Interviewer: A tryptophan sits among the histidines of the site on this target, a bacterial cupin domain-containing protein. The binder is a 72-residue minibinder.

The target sequence: MEIRRIGSQPSGKGPFDYFTGTVRIDPLIEAADPARVAAAAVTFEPGARTAWHTHPLGQTLIVTAGHGRVQREGGRIEEINPGDVVWFPPGEKHWHGASPTTAMTHIAIQERLDGKAVEWLEKVSDDQYLSRD

The starting design: SEEEKLRRLREEALRELREIARREIKDGENRENQMAHYAAGLRRIEAAGDLRELRSAAQFSARVLENLPDFV

Modelled complex:
């Protein structure tokens, strides 16, 4: 049994290559083999979001604070709120982030397949993020 | 002795984390974050009081350095 205490890990910034806006990343779990699970708490400032991406074994988001947005390829933007759980199946292209006016924090849980947990794709433009047709 | 085993394994864990840091820490946007996690990892390995804590500290620190850019 291991307990990782709150505040025991440095916070990190979401890299500009894979995020738009200001994003804070707080690592939670990096399991040793044979487990594959990785988890982090991710905080998005208003307007901040990930690039489009996929997860080889899927991703779970658990919203803990604020108001967020998610979208799968070919779907509409869906709003997400504290207590909501989002499941993205393996290979589903998607993005997530905060609302335009309110920050958002979620826990992200994903698994590594052959050392990879994510495939990053193109950034989400302001027009896409704001659903401008 | 158990103390000698812990000391030897701690020294090995420190060497391994330095090698991972040398490999993974790059110039660029992530460097500050990677250096912070590397420093934190060194401190936890030094402070580990038993083999369980040592293994946990070493594994977590190595995985974070290897994967920091890929957290979503």
């Amino acid at each position: 049994m291991e307990i990782r205490r709150i505040g025991s890990q440095p916070s990190g910034k979401g890299p500009f290559d894979y995020f738009t806006g200001t994003v804070r990343i707080d690592p939670l779990i990096e399991a040793a083999d044979p487990a594959r699970v990785a988890a982090a708490a991710v905080t998005f400032e208003p307007g901040a979001r990930t690039a489009w991406h996929t997860h080889p074994l899927g991703q779970t988001l658990i919203v803990t604070a604020g108001h967020g947005r998610v979208q799968r390829e070919g779907g509409r933007i869906e709003e997400i709120n504290p207590g909501d759980v989002v499941w993205f199946p393996p290979g589903e292209k998607h993005w997530h982030g905060a609302s335009p006016t309110t920050a958002m924090t979620h826990i992200a849980i994903q698994e590594r397949l052959d050392g990879k947990a994510v495939e990053w794709l193109e950034k989400v433009s302001d027009d896409q993020y704001l659903s401008r047709d | 002795s158990e103390e000698e085993k812990l000391r030897r394994l701690r020294e090995e864990a420190l060497r391994e984390l330095r090698e991972i840091a040398r490999r993974e820490i790059k110039d660029g946007e992530n460097r500050e974050n990677q250096m912070a996690h590397y420093a934190a990892g060194l401190r936890r390995i030094e402070a580990a009081g038993d083999l369980r804590e040592l293994r946990s500290a070493a594994q977590f620190s190595a995985r974070v350095l290897e994967n920091l850019p890929d957290f979503v």

How should we read what follows?

Designer: Every structure and outcome here is computed, and none rests on a binding measurement. Each variant is compared with the current lead, initially the starting design.

Interviewer: What happens with V64N/V72I?

Designer: V64, in the binder's third helix, rests on target P27. V72 ends the chain against target T50, H53, H55, H96 and that tryptophan, W120. The variant is predicted to be deleterious. It has no reliable placement, so new contacts are unknown. Asparagine may suit the proline surface poorly, or isoleucine may crowd the site.

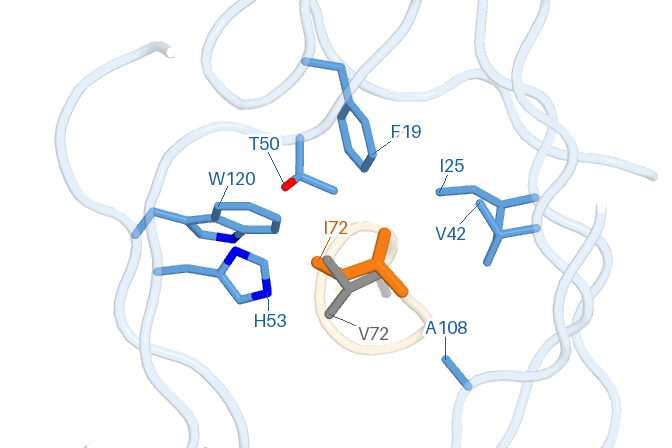
V72I near target F19, H53 and W120, with the old side chain gray, the new one orange and target residues blue. Each close-up shows one of several predicted models, with close polar atoms joined by dashes; the text follows the consensus of the predictions, so the two can differ.

Interviewer: And E29K/N33Q/V64I/D70P?

Designer: Binder E29 touches target P15 and F16, hydrogen-bonding to the F16 backbone. N33 meets target G12 and the K13 backbone, V64 meets target P27, and D70 meets target V118. This comes out behind in the prediction, with the binding geometry uncertain. A charge reversal or a proline-constrained tail could hurt, but neither is isolated.

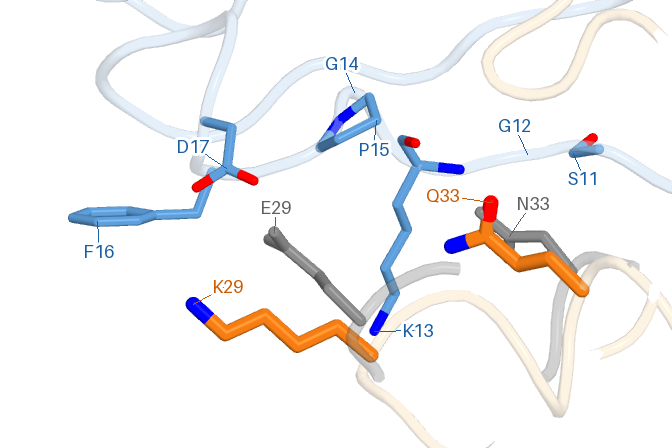
E29K/N33Q beside target G12, K13, P15 and F16.

Interviewer: What about E29D/R63P?

Designer: Binder E29 lies along target P15 and F16. R63 contacts target E30 and forms a salt bridge with target D33, close to the like-charged target R112. The pair is predicted to impair binding, and no dependable pose emerges. Proline probably disrupts the third helix, though the shorter aspartate may contribute.

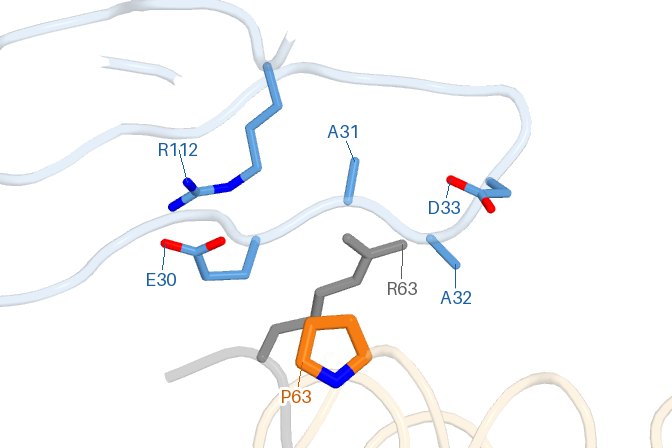
R63P, laid onto the earlier design's pose, near target E30, D33 and R112.

Interviewer: How does H37F fare?

Designer: H37, in the binder's second helix, touches target P10 and P27 and hydrogen-bonds to the P10 backbone. The replacement is predicted to be beneficial and becomes the current lead. F37 gives up the hydrogen bond, keeps both prolines and adds target S11. A nonpolar ring plausibly suits these proline surfaces better than a polar one.

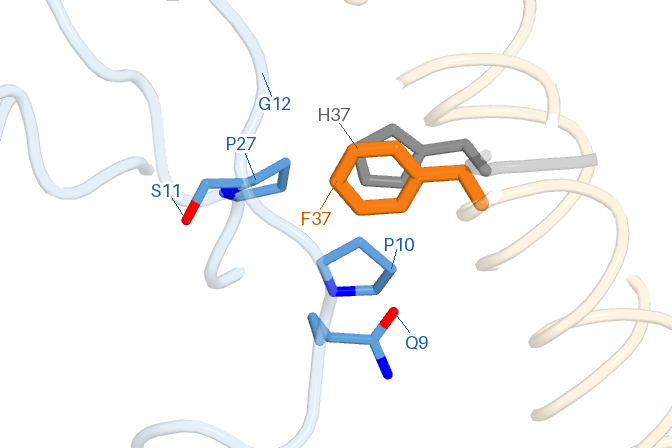
H37F among target P10, S11 and P27.

Interviewer: What does F71H do?

Designer: F71, in the binder's tail, lies against target I25, P27, E30 and A40. The change is predicted to be neutral, so F71 stays. Histidine loses target P27 but hydrogen-bonds to target E30, perhaps an even trade.

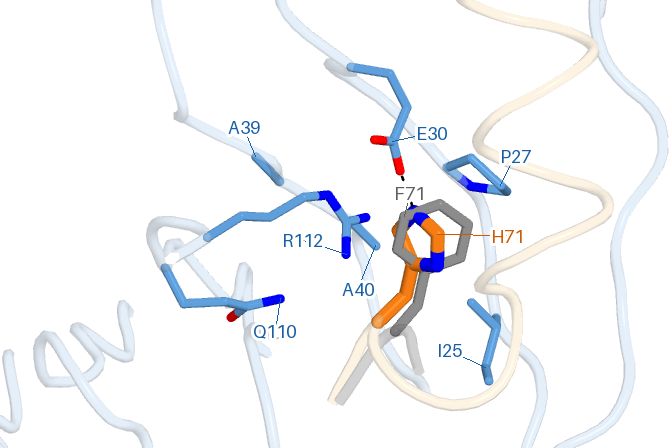
F71H with target I25, P27, E30 and A40.

Interviewer: And N30D/E46V/S56R/F60W?

Designer: Binder N30 grazes target K13 and P15, and E46 has no lasting contact. S56 hydrogen-bonds to target E2, while F60 sits on target R4, Q9 and P27. The variant comes out level in the prediction and is not kept. W60 extends to target L28, I29 and E30, R56 bonds to the target M1 backbone, and D30 touches target P15. Lost backbone hydrogen bonds from binder E29 and R44 may offset these gains.

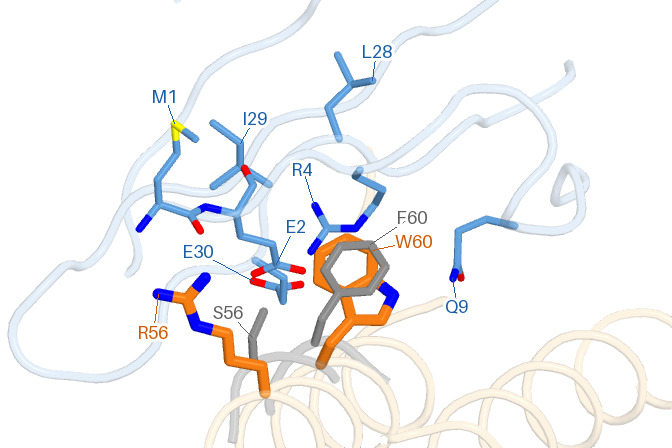
F60W/S56R near target M1, E2, R4, Q9 and I29.

Interviewer: What comes of F37V/F71T?

Designer: Binder F37 covers target P10, S11 and P27, and F71 covers target I25, P27, E30 and A40. Replacing both is predicted to impair binding. The model cannot place this binder with confidence. Small branched side chains probably leave gaps around target P27, although either replacement could be responsible.

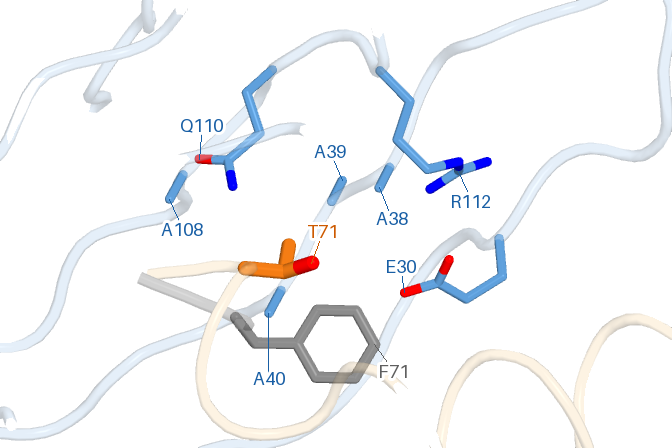
F71T near target E30, A40 and Q110.

Interviewer: And N33D?

Designer: In the current lead, N33 in the second helix touches only target G12. Aspartate comes out ahead in the prediction and is carried forward. It keeps G12 and accepts a hydrogen bond from the target K13 backbone, while binder R63 gains a salt bridge with target E30. A carboxylate may hold that backbone more steadily than an amide does.

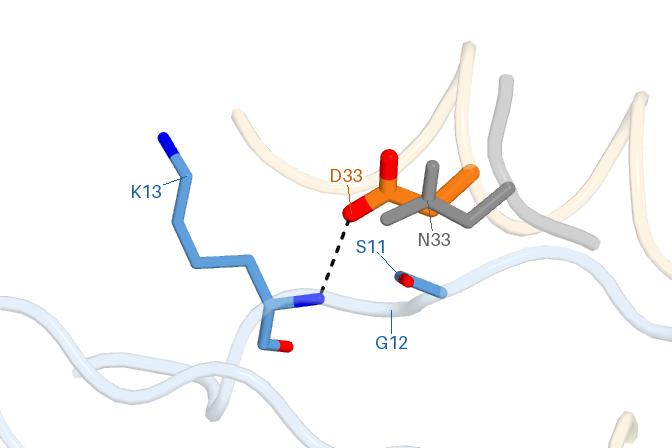
N33D beside target S11, G12 and K13.

Interviewer: What about R44Y/F60I?

Designer: Binder R44 hydrogen-bonds to target S8 and Q9, near the positive target R4. F60 now spans target R4, Q9, P27, I29 and E30. The pair is predicted to be strongly deleterious, leaving no trustworthy pose. Isoleucine may be too short for that broad patch, or tyrosine may fit badly at 44.

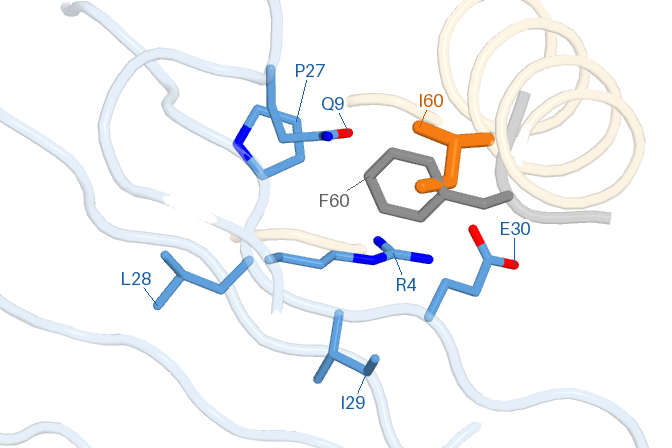
F60I against target R4, Q9, P27, I29 and E30.

Interviewer: Does D50S change anything?

Designer: D50 sits in a binder loop without steady target contact. The prediction is essentially unchanged, and D50 stays. Serine makes no contact either, which probably explains it.

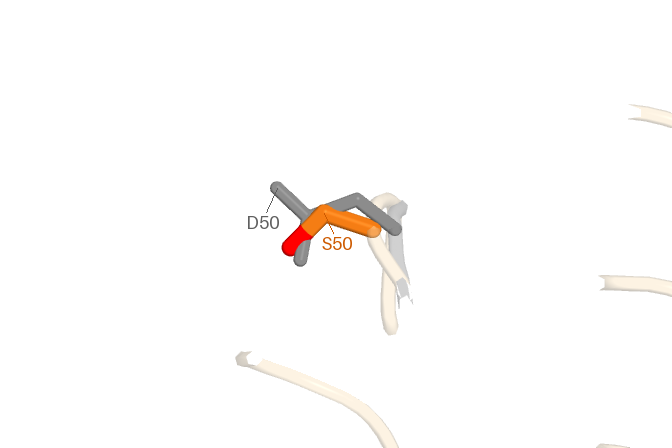
D50S, with no target residue close enough to draw.

Interviewer: And D27E?

Designer: D27, in another binder loop, also stays clear of the target. This is predicted to be neutral and is not adopted here. Glutamate keeps the charge and still finds no stable partner.

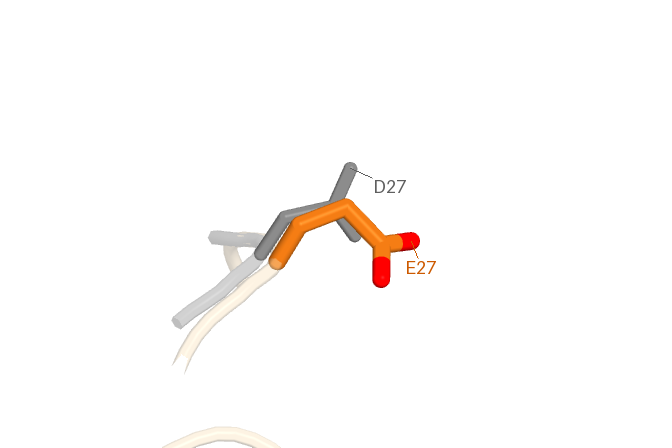
D27E, with no target residue near enough to show.

Interviewer: How about D70Q?

Designer: Binder D70 touches target V118, and its backbone hydrogen-bonds to target Q110. Glutamine comes out even in the prediction, so D70 remains. Q70 keeps both and adds bonds to the target A117 and V118 backbones. These may merely replace bonds to water.

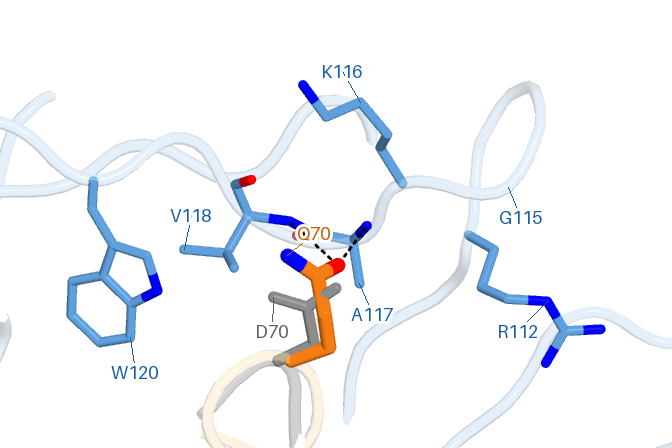
D70Q near target A117, V118 and W120.

Interviewer: What happens with D33T?

Designer: Binder D33 rests on target G12 and bonds to the K13 backbone. Threonine is predicted to be deleterious. It retains G12 but loses the hydrogen bond, and binder N30 loses its own bond to that backbone. Weaker anchoring of this target segment is a likely cause.

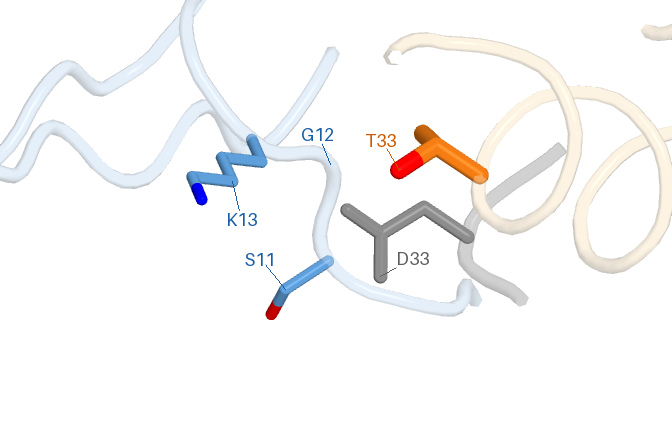
D33T next to target S11, G12 and K13.

Interviewer: And R44L?

Designer: Binder R44 bonds to target S8 and Q9, close to target R4. The replacement is predicted to be neutral, and the lead is unchanged. Leucine only brushes target R4 and Q9. Losing the hydrogen bonds may be balanced by relieving the charge repulsion.

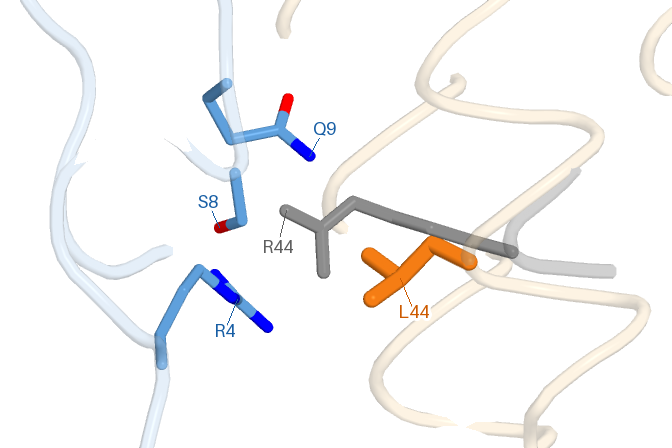
R44L near target R4, S8 and Q9.

Interviewer: What does F60M do?

Designer: Binder F60 lies across target R4, Q9, P27, I29 and E30. Methionine neither improves nor impairs predicted binding, so F60 stays. M60 reaches all of these except Q9, suggesting that a long nonpolar side chain can substitute for a ring.

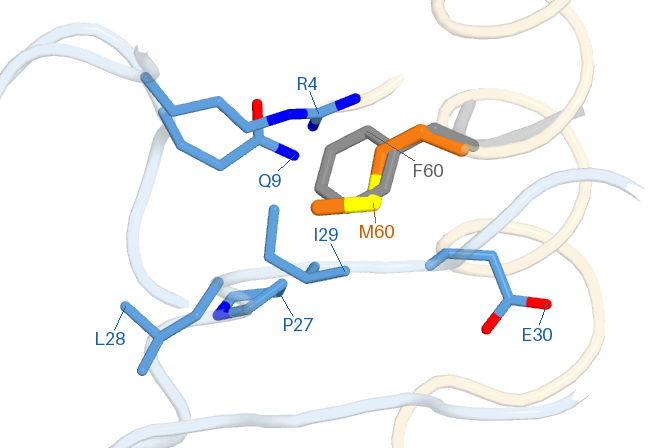
F60M among target R4, P27, I29 and E30.

Interviewer: And D33A/S56N/R63G/D70E?

Designer: Binder D33 holds target G12 and K13, and S56 bonds to target E2. R63 pairs with target E30, touches R112 and bonds to the G115 backbone. D70 contacts target Q110 and V118. The set comes out level in the prediction and is not retained. A33 and G63 lose most contact, N56 keeps target E2, and E70 gains salt bridges with target R112 and K116. Those bridges might compensate for the losses.

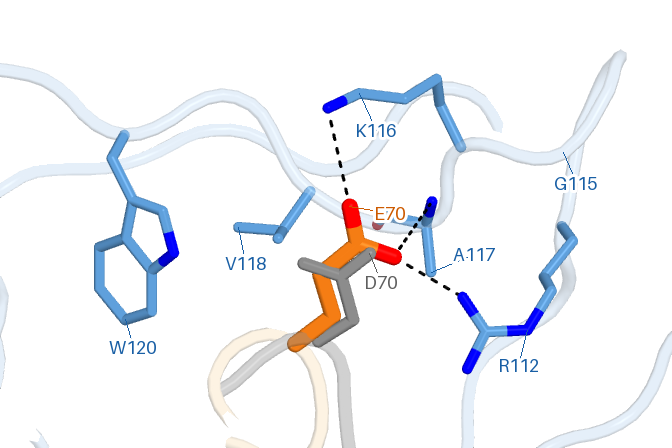
D70E near target R112, K116, A117 and V118.

Interviewer: What about D27E/Y38H/R44S/P69A?

Designer: Binder D27 and Y38 have no persistent contacts. R44 bonds to target S8 and Q9 near R4, and P69 sits against target P15, Y18, F19 and W120. The combination is predicted to improve binding and becomes the current lead. A69 keeps the same neighbours, S44 skims target Q9, and E27 and H38 stay clear. The contacts do not explain the gain. Less repulsion or a freer tail might help, but no single replacement can take the credit.

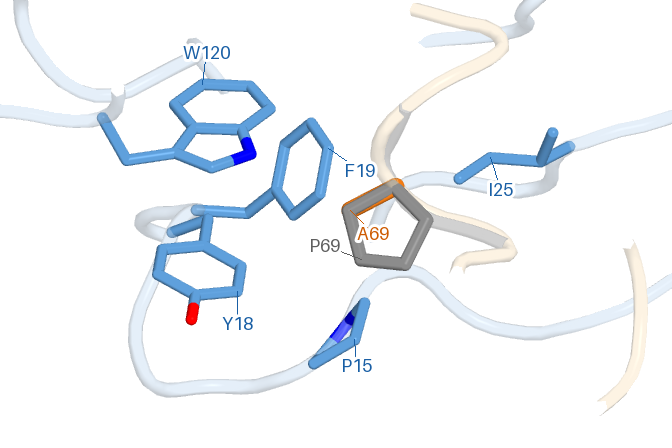
P69A against target P15, Y18, F19 and W120.

Interviewer: And N30S/Q59N?

Designer: Binder N30 bonds to the target K13 backbone. Binder Q59, in the third helix, bonds to target E30 and the A31 backbone. The pair comes out ahead in the prediction, and both are carried forward. S30 has no steady contact, and N59 bonds to the target E30 backbone. Meanwhile binder K26 meets target P15, and E27 forms a backbone-to-backbone hydrogen bond with target F16. The binder loop may be settling into a better position.

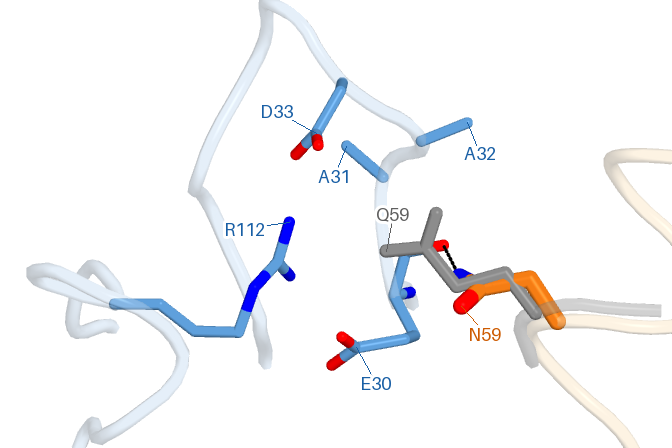
Q59N beside target E30, A31 and A32.

Interviewer: What does N59Q do?

Designer: Binder N59 bonds to the target E30 backbone. Restoring glutamine is predicted to be neutral, so N59 stays. Q59 regains its earlier bonds to target E30 and A31. Since either amide serves, N30S is the likelier source of the preceding gain.

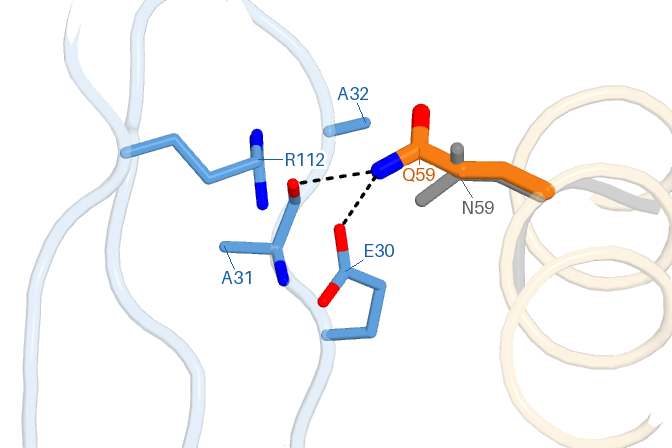
N59Q near target E30, A31 and A32.

Interviewer: Which design is best overall?

Designer: The current lead, carrying D27E/N30S/N33D/H37F/Y38H/R44S/Q59N/P69A. It comes out far ahead of the start in the prediction, with a confidently modelled interface.

Its sequence: SEEEKLRRLREEALRELREIARREIKEGESREDQMAFHAAGLRSIEAAGDLRELRSAANFSARVLENLADFV

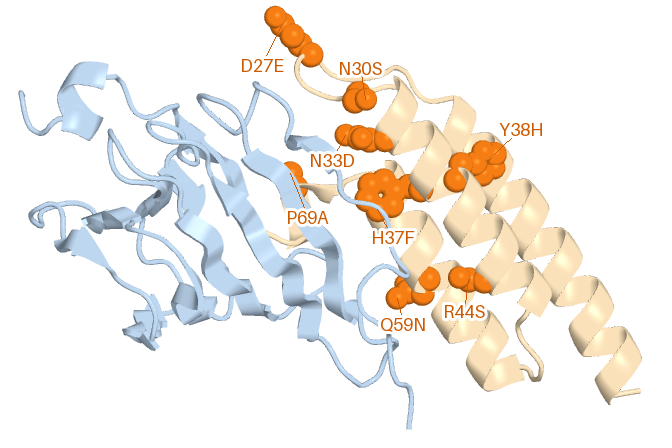
The final complex, with the target pale blue, the binder pale orange and side chains that differ from the start as orange spheres.

Interviewer: So what does this target want from a binder?

Designer: The predictions favor nonpolar cover around target P10 and P27. Binder F37 lies against both, with F60, V64, L68 and F71 also surrounding P27. Position 60 accepts a large or long side chain, and 71 tolerates histidine.

They favor aspartate at binder 33, which bonds to the target K13 backbone and, in the final model, pairs with target R24. Serine at binder 30 accompanies a loop lying along target P15 and F16, and either amide suits 59.

The modelled tail uses both side chains and backbone. Binder A69 and V72 meet target F19 and W120, the backbones of binder 70 and 71 bond to target Q110, and that of 72 bonds to target Q59. Binder 50 appears permissive, and 44 does not need arginine.

The predictions argue against threonine at 33. More tentatively, because these come only in combinations, they disfavor small branched residues at 37, 60 and 71, proline at 63 or 70, and replacements at 29, 64 or 72. Extra hydrogen bonds alone do not guarantee better predicted binding.